A binder for this site on a Streptomyces phosphohistidine phosphatase faces a mixed chemical problem: charged side chains of both signs lie among prolines, alanines and a tryptophan, much of it on loops. It must cover nonpolar surface while leaving the nearby charges with partners or water. All structures here are computed, and effects on binding are inferred from those models rather than measured.

Target sequence: MSVDVPRSIVLLRHAKADWPQVADHERPLADRGRQEAPLAGEWIAAQGLSPQRTLCSTATRTRETWKLVVQHLPHRPKTVYEERLYEAPPGQIIEVVNETPDEVRDLLVIGHNPGMQAVADLVAGSAQEEARARLERGFPTAAVAVLRFSGPWKSVEPGSAELTAFWTPHS

Starting binder, an 80-residue helical miniprotein: MTEEELNEELRKKIERILEYYEEWMEEVAEKRGEDSGMYKYLEKEYNELKAYYLEFLAFIEAGGYAEGFDVDKLEDFDAT

This is the structural model for those sequences.
């Protein structure tokens, strides 16, 4: 793999979930979440991003978000359902990301807060000013952060990437 | 699951999130200072979640069940 291959980490917080009388891991999407999740997929595609791999938390709400998002992507990525992303701290998310094969250029990660916001903040050594401002106002459900870096996936660490975009379904 | 089990599940989840914010705030304060935008954001989120948590505890102590509490508000925090 060439030294200067550009790569992207696309961080997606699951869409709004409901809480019927089930365990947290099994919470389904709420109606609003089902309406908003496709918008994230449309936005990702409009950015010219075509993930080759998706890391998706095992929780029902992340799986249901993924099912709705993937319909709008130009190509269906290889998908890994990863228990280590469920309620994960940022260091654990980075460790899972580091395992990504280097043939992958764009990686989609579907997970939970506070971890998604914390990873975006931690890994962004630099940021487009508007994206930083939005990230510091919150990371709502179905929001997307895009981090860009050059180099192998094992090089992803605190400060190693640029936050280039941040999107929310309601702004 | 039972109403009591759901109460416990929600209580534990909120407590884990509060601890996460405490640790994250400490790290941001050390590296960027308490005047940073990120610290101010986290402090606001923490205080609001703490108030929600205390309201929840009072609600279940009075005999309420999590399904009857405003769990949608919990999803509106950036911590779930």
């Amino acid at each position: 793999m060439s030294v200067d291959v550009p790569r992207s980490i696309v961080l997606l917080r699951h869409a709004k979930a409901d809480w019927p009388q089930v365990a947290d891991h099994e919470r389904p999407l709420a109606d609003r979440g089902r309406q908003e999740a496709p918008l994230a997929g449309e936005w990702i595609a409009a950015q010219g991003l075509s993930p080759q791999r998706t890391l998706c938390s095992t929780a029902t709400r992340t799986r249901e978000t993924w099912k709705l998002v993937v319909q709008h992507l130009p190509h269906r990525p290889k998908t890994v359902y990863e228990e280590r992303l469920y309620e994960a701290p940022p260091g654990q998310i980075i460790e899972v990301v580091n395992e990504t094969p280097d043939e992958v250029r764009d990686l989609l990660v579907i997970g939970h807060n506070p971890g998604m916001q914390a990873v975006a903040d931690l890994v962004a050594g630099s940021a487009q000013e508007e994206a930083r401002a939005r990230l510091e106002r919150g990371f709502p459900t179905a929001a997307v952060a895009v981090l860009r870096f050059s180099g192998p996936w094992k090089s992803v660490e605190p400060g190693s990437a640029e936050l280039t975009a941040f999107w929310t379904p309601h702004s | 699951m039972t109403e009591e089990e759901l109460n416990e599940e929600l209580r534990k989840k909120i407590e884990r999130i509060l601890e996460y914010y405490e640790e994250w705030m400490e790290e941001v304060a050390e590296k960027r200072g308490e005047d940073s935008g990120m610290y101010k954001y986290l402090e606001k989120e923490y205080n609001e979640l703490k108030a929600y948590y205390l309201e929840f505890l009072a609600f279940i102590e009075a005999g309420g069940y999590a399904e009857g509490f405003d769990v949608d508000k919990l999803e509106d925090f950036d911590a779930t």

Each mutant is made from, and compared with, the reference, meaning the best design up to that point.

The first mutant changes the binder's C-terminal Thr80 to Ile. The threonine hydrogen-bonds to target Arg13 and, through its backbone, to target His14. The binder bearing this substitution is predicted to hold the target better, and it becomes the reference. Ile80 trades those bonds for a backbone bond to target Arg27, while binder Glu75 lets go of target Ala17 and Arg27. Binder Asp78 gains a backbone bond to target Arg13, and binder Tyr21 meets target Pro114. The benefit may come from a reseated tail more than from the isoleucine's own contacts.

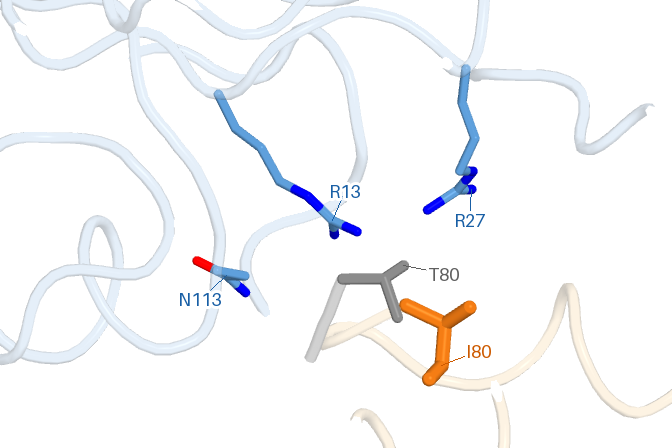
Binder Thr80 to Ile, with the old side chain in gray, the new one in orange and target Arg13, Arg27 and Asn113 in blue. The close-ups each come from a single predicted structure, whose polar contacts are dashed; only those that persist from model to model count as bonds in the text.

Binder Glu67 to Ser replaces a loop residue that hydrogen-bonds to target Gln21. The computed verdict on binding is an improvement, and Ser67 is carried forward. The serine has no lasting contact with the target, and a few contacts elsewhere also lapse, so the interface does not explain the gain.

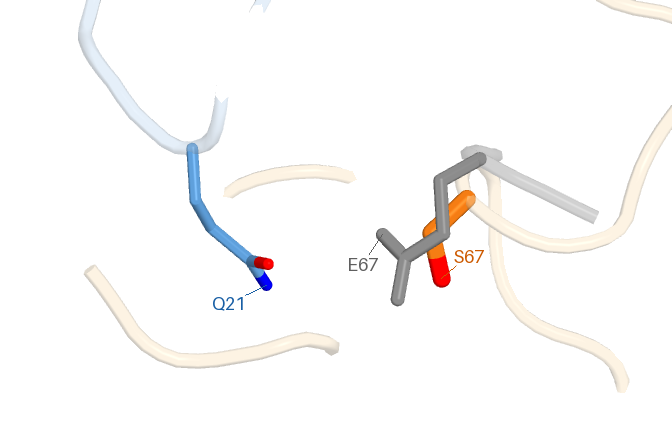
Binder Glu67 to Ser, shown with target Gln21.

Binder Tyr41 to Asn alters a second-helix residue that hydrogen-bonds to target Gln117 and lies against Gln117, Glu136, Arg137 and Gly138. The predicted outcome for engagement of the target is a large loss, and Tyr41 stays. Asn41 still meets target Glu136 and Arg137, bonding to the backbone of the former, but no longer reaches Gln117 or Gly138. Binder Tyr20 also slips from target Ala88 and Pro89. A small amide probably cannot span the surface that the ring covers.

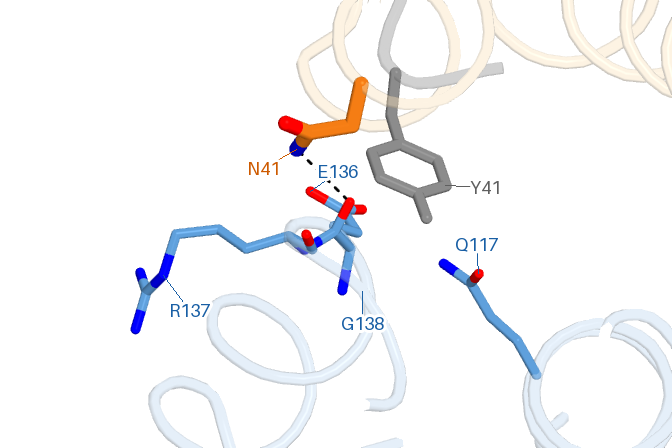
Binder Tyr41 to Asn, shown with target Gln117, Glu136, Arg137 and Gly138.

Binder Asp78 to Asn removes a charge from the tail. The aspartate forms a salt bridge with target Arg13, rests on Gly138 and makes backbone-mediated hydrogen bonds with Arg13, Asn113 and Phe139. The substitution is expected to weaken binding and is discarded. Asn78 keeps the backbone bonds and adds hydrogen bonds to target Asn113 and Gln117, but loses the salt bridge. Since the side chains are almost the same shape, the charge is probably what matters.

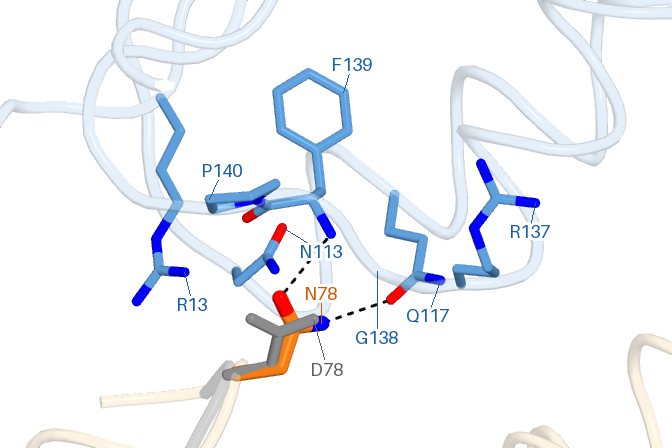
Binder Asp78 to Asn, with target residues including Arg13, Asn113, Gln117 and Phe139.

Another mutant combines binder Glu3 to Ile, Leu6 to Met, Tyr41 to Val and Glu75 to Phe. In the reference these residues respectively hydrogen-bond to target Gln21, lean on Trp19, cover the Gln117 to Gly138 patch and pair with Lys16. This binder is predicted to hold the target less well and is set aside. Met6 touches target Trp19 and Gln21, and Phe75 meets Ala17, Asp18 and Arg27, but the hydrogen bond and salt bridge are gone. Val41, like Asn41, misses target Gln117 and Gly138. The added nonpolar contact apparently fails to repay these losses, though no single substitution can be blamed.

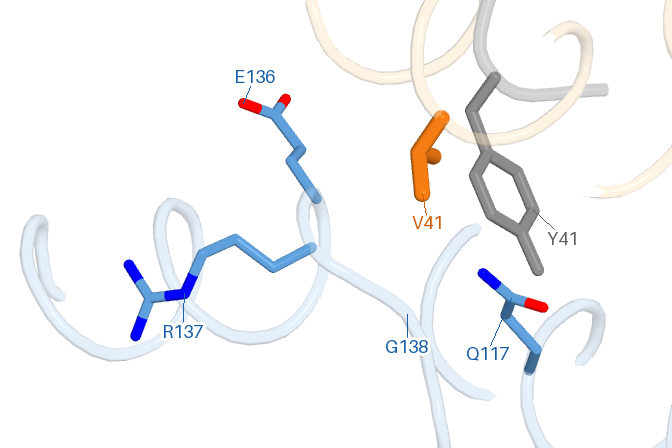
Binder Tyr41 to Val, shown with target Gln117, Glu136, Arg137 and Gly138.

Binder Tyr20 to Arg replaces a first-helix ring that sits against target Pro89, Pro90 and Pro114 and hydrogen-bonds to the Ala88 backbone. The modelled verdict is much worse binding, so the reference stands. Arg20 bonds to the backbone of target Glu87 and still touches Pro89 and Pro114, but leaves Pro90. Prolines offer good stacking surfaces to aromatic rings, and a flexible, charged chain is likely a poor stand-in.

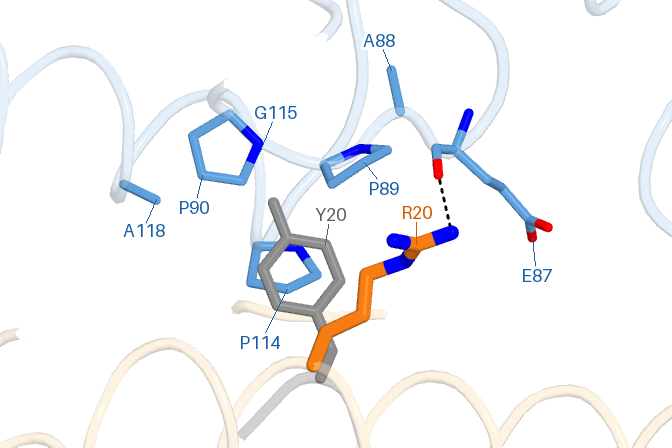
Binder Tyr20 to Arg, with target residues including Glu87, Pro89, Pro90 and Pro114.

Binder Glu3 to Gln, Glu9 to His, Tyr41 to Trp and Ile80 to Arg are tested together. Glu3 bonds to target Gln21, Glu9 contacts Ala23 and the Asp24 backbone, Tyr41 covers its patch, and Ile80 grazes Arg13, Trp19 and Arg27. The predicted outcome is a large loss, and none is kept. The model cannot place this binder reliably, so there are no new contacts to interpret. An extra positive charge near the target's arginines is one possible cause, and an oversized ring at position 41 is another.

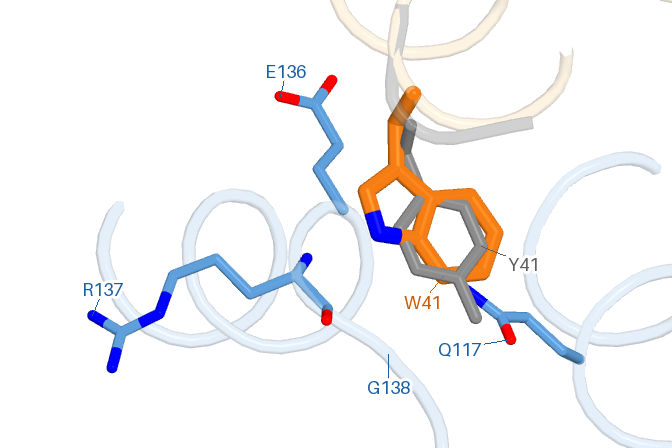
Binder Tyr41 to Trp, shown with target Gln117, Glu136, Arg137 and Gly138.

The next mutant carries binder Met1 to Leu, Lys13 to Arg, Tyr20 to Phe and Trp24 to Tyr. Met1 lies along target Gln21 to Ala23, and Lys13 rests on Trp19 while bridging Asp24 and Glu87. Tyr20 covers the prolines, and Trp24 meets target Pro114, Gln117 and Ala118. Together the substitutions are expected to weaken binding, and the reference is unchanged. Binder Leu1 and Arg13 preserve most of the old contacts, and Phe20 loses the bond to target Ala88 but extends to Gly115 and Ala118. Tyr24 leaves target Pro114 and Gln117 for Leu122 and a hydrogen bond with Asp121. That shift may be the cost, although it is not tested alone.

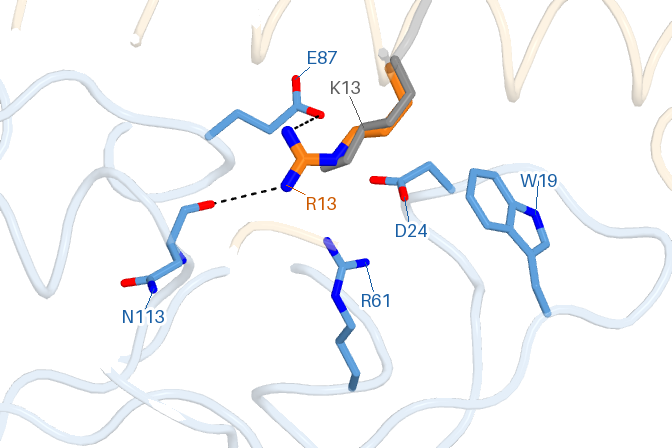
Binder Lys13 to Arg, shown with target Trp19, Asp24, Arg61, Glu87 and Asn113.

Binder Thr2 to Ser trims a residue that only brushes target Gln21. This binder is predicted to hold the target about as well as the reference, which keeps Thr2. Serine makes the same glancing contact, suggesting that the methyl group contributes little.

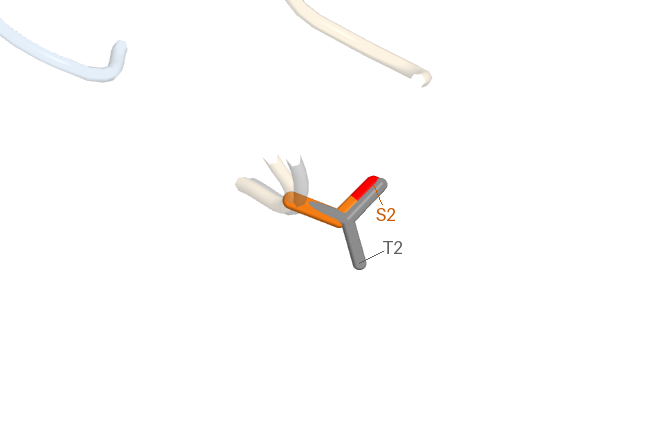
Binder Thr2 to Ser, with no target residue near enough to be drawn.

Binder Glu3 to Lys, Leu6 to Ser, Arg16 to Met and Tyr41 to Asp come as a group. The original residues engage target Gln21, Trp19, Glu87 and the Gln117 to Gly138 patch, respectively. The computed verdict is far poorer binding, and the group is dropped. No dependable arrangement of the complex emerges. Giving up nonpolar cover, a salt bridge and an aromatic ring at once plausibly removes too much support, but their shares cannot be separated.

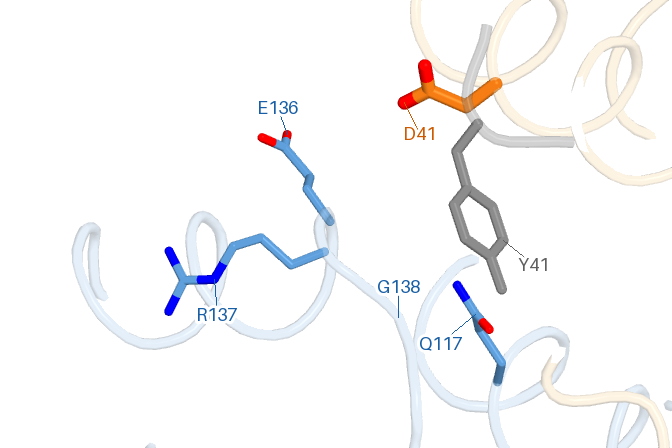
Binder Tyr41 to Asp, shown with target Gln117, Glu136, Arg137 and Gly138.

A further mutant has binder Thr2 to His, Lys13 to His, Arg16 to Lys and Met38 to Arg. Thr2 skims target Gln21, Lys13 pairs with Asp24 and Glu87, Arg16 also pairs with Glu87, and Met38 lies against Asp121 and Glu136. The modelled outcome is a large loss of engagement, leaving the reference in place. The binder's position is again too uncertain to read contacts. Histidine, shorter and mostly neutral, would be unlikely to keep lysine's salt bridges, but the other substitutions may also contribute.

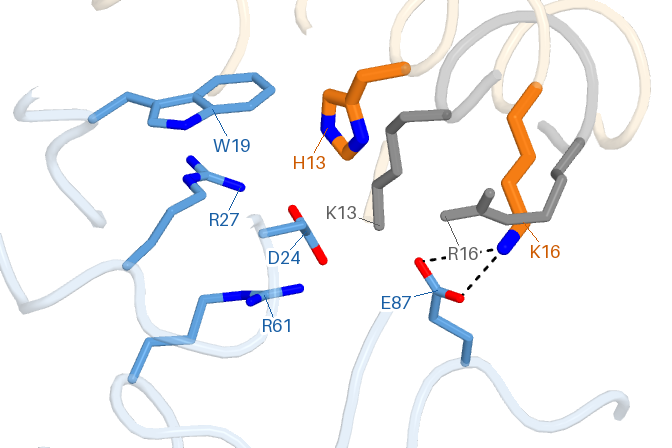
Binder Lys13 to His and Arg16 to Lys, with target residues including Trp19, Asp24 and Glu87.

Binder Lys31 to Arg changes a first-helix residue with no persistent target contact. The substitution is expected to leave binding about as it is, and the reference retains Lys31. Arg31 forms a salt bridge with target Asp121 and touches Leu122, but binder Glu27 now also lies near Asp121. That repulsion may offset the new pairing.

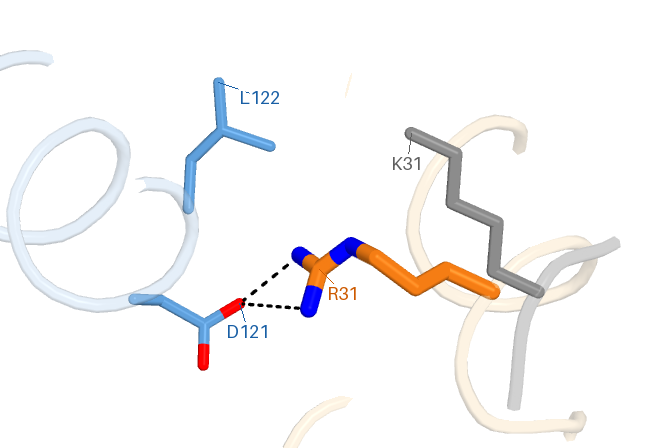
Binder Lys31 to Arg, shown with target Asp121 and Leu122.

Binder Arg32 to Val, Tyr41 to Gln, Asp78 to Glu and Ile80 to Thr are then combined. Arg32 pairs with target Asp121, Tyr41 covers its patch, Asp78 ties Arg13 to Asn113 and Phe139, and Ile80 lightly touches Arg13, Trp19 and Arg27. This binder is predicted to hold the target far less well and is not retained. Val32 and Gln41 make no stable contact, and Thr80 only skims target Arg137. Glu78 keeps the salt bridge with target Arg13 but loses Asn113, Gly138 and Phe139. Length may therefore matter here as well as charge, though the accompanying losses cloud that inference.

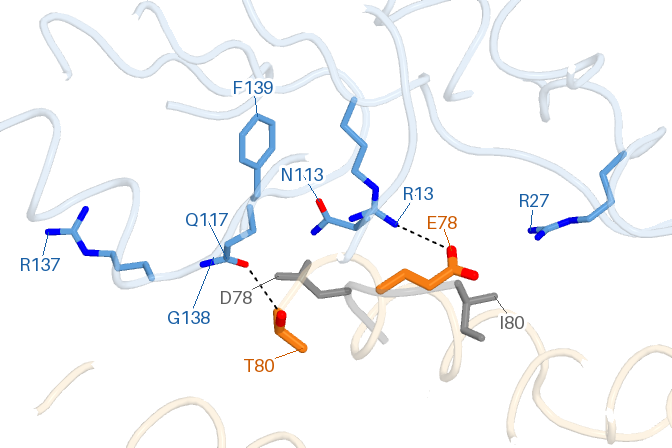
Binder Asp78 to Glu and Ile80 to Thr, with target residues including Arg13, Arg27, Asn113 and Phe139.

Another mutant joins binder Glu3 to Asp, Tyr20 to Phe, Trp24 to Phe and Lys31 to Arg. Glu3 bonds to target Gln21, Tyr20 covers the prolines and bonds to Ala88, Trp24 meets Pro114, Gln117 and Ala118, and Lys31 has no regular partner. The computed verdict is improved binding, and all four enter the reference. Asp3 keeps the bond to target Gln21, and Arg31 reaches Asp121 and Leu122. Phe20 exchanges the Ala88 bond for contact with target Gly115 and Ala118, while Phe24, unlike Tyr24, keeps the tryptophan's partners. The two phenyl rings may fit this largely nonpolar surface well together. Still, Phe20 also occurs in a poorer mutant and Arg31 alone is neutral, so credit belongs to the combination.

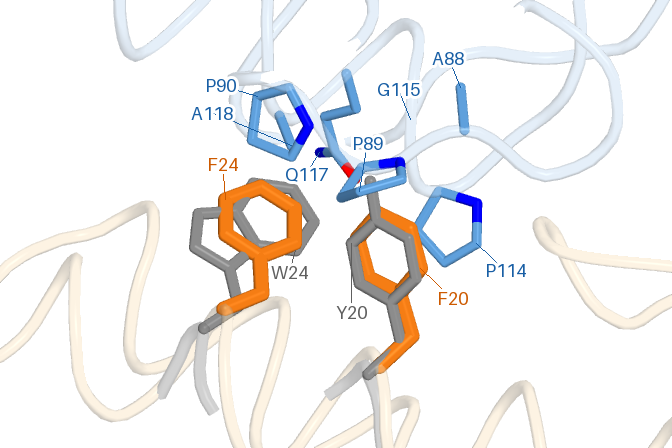
Binder Tyr20 to Phe and Trp24 to Phe, with target residues including Pro89, Pro90, Pro114, Gln117 and Ala118.

Binder Leu42 to Val shortens a second-helix residue in faint contact with target Gln117. The predicted outcome is essentially no change in engagement, and Leu42 stays. Valine loses even that contact, which presumably contributes little.

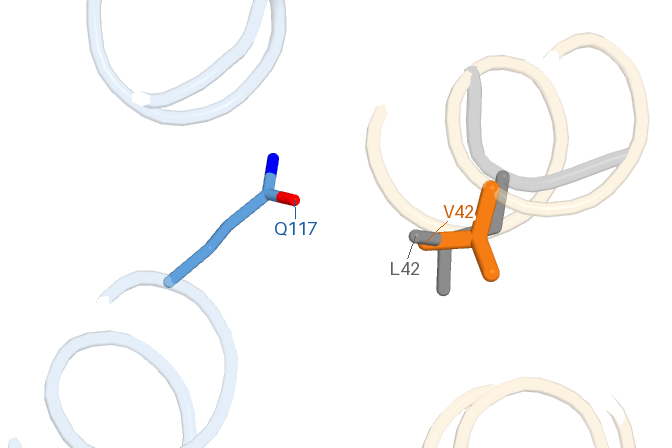
Binder Leu42 to Val, shown with target Gln117.

The best design overall differs from the start by Glu3 to Asp, Tyr20 to Phe, Trp24 to Phe, Lys31 to Arg, Glu67 to Ser and Thr80 to Ile. Its predicted binding is far better, and its interface is modelled with confidence.

Final binder: MTDEELNEELRKKIERILEFYEEFMEEVAERRGEDSGMYKYLEKEYNELKAYYLEFLAFIEAGGYASGFDVDKLEDFDAI

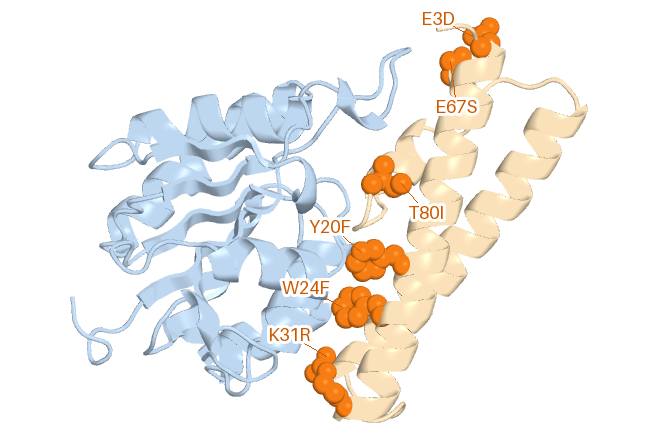
The whole final complex, with the target in pale blue, the binder in pale orange and side chains that differ from the start as orange spheres.

The predictions favor aromatic rings over the target's flat and proline-rich surfaces: Phe20 on Pro89, Pro90 and Pro114, Phe24 on Pro114, Gln117 and Ala118, and Tyr41 across Gln117 and Glu136 to Gly138. They also favor a short acidic side chain at binder position 78, facing target Arg13. The best design retains binder Lys13 and Arg16 against the target's acidic Asp24 and Glu87 region, Arg32 against Asp121, and Leu6 and Leu10 over Trp19, although none of these is tested alone. Ser67 and Ile80 are preferred for less evident reasons, and binder positions 2, 31 and 42 tolerate conservative changes. The models argue against arginine at position 20, a smaller side chain at 41 and neutralizing 78, even when the replacement brings a new hydrogen bond.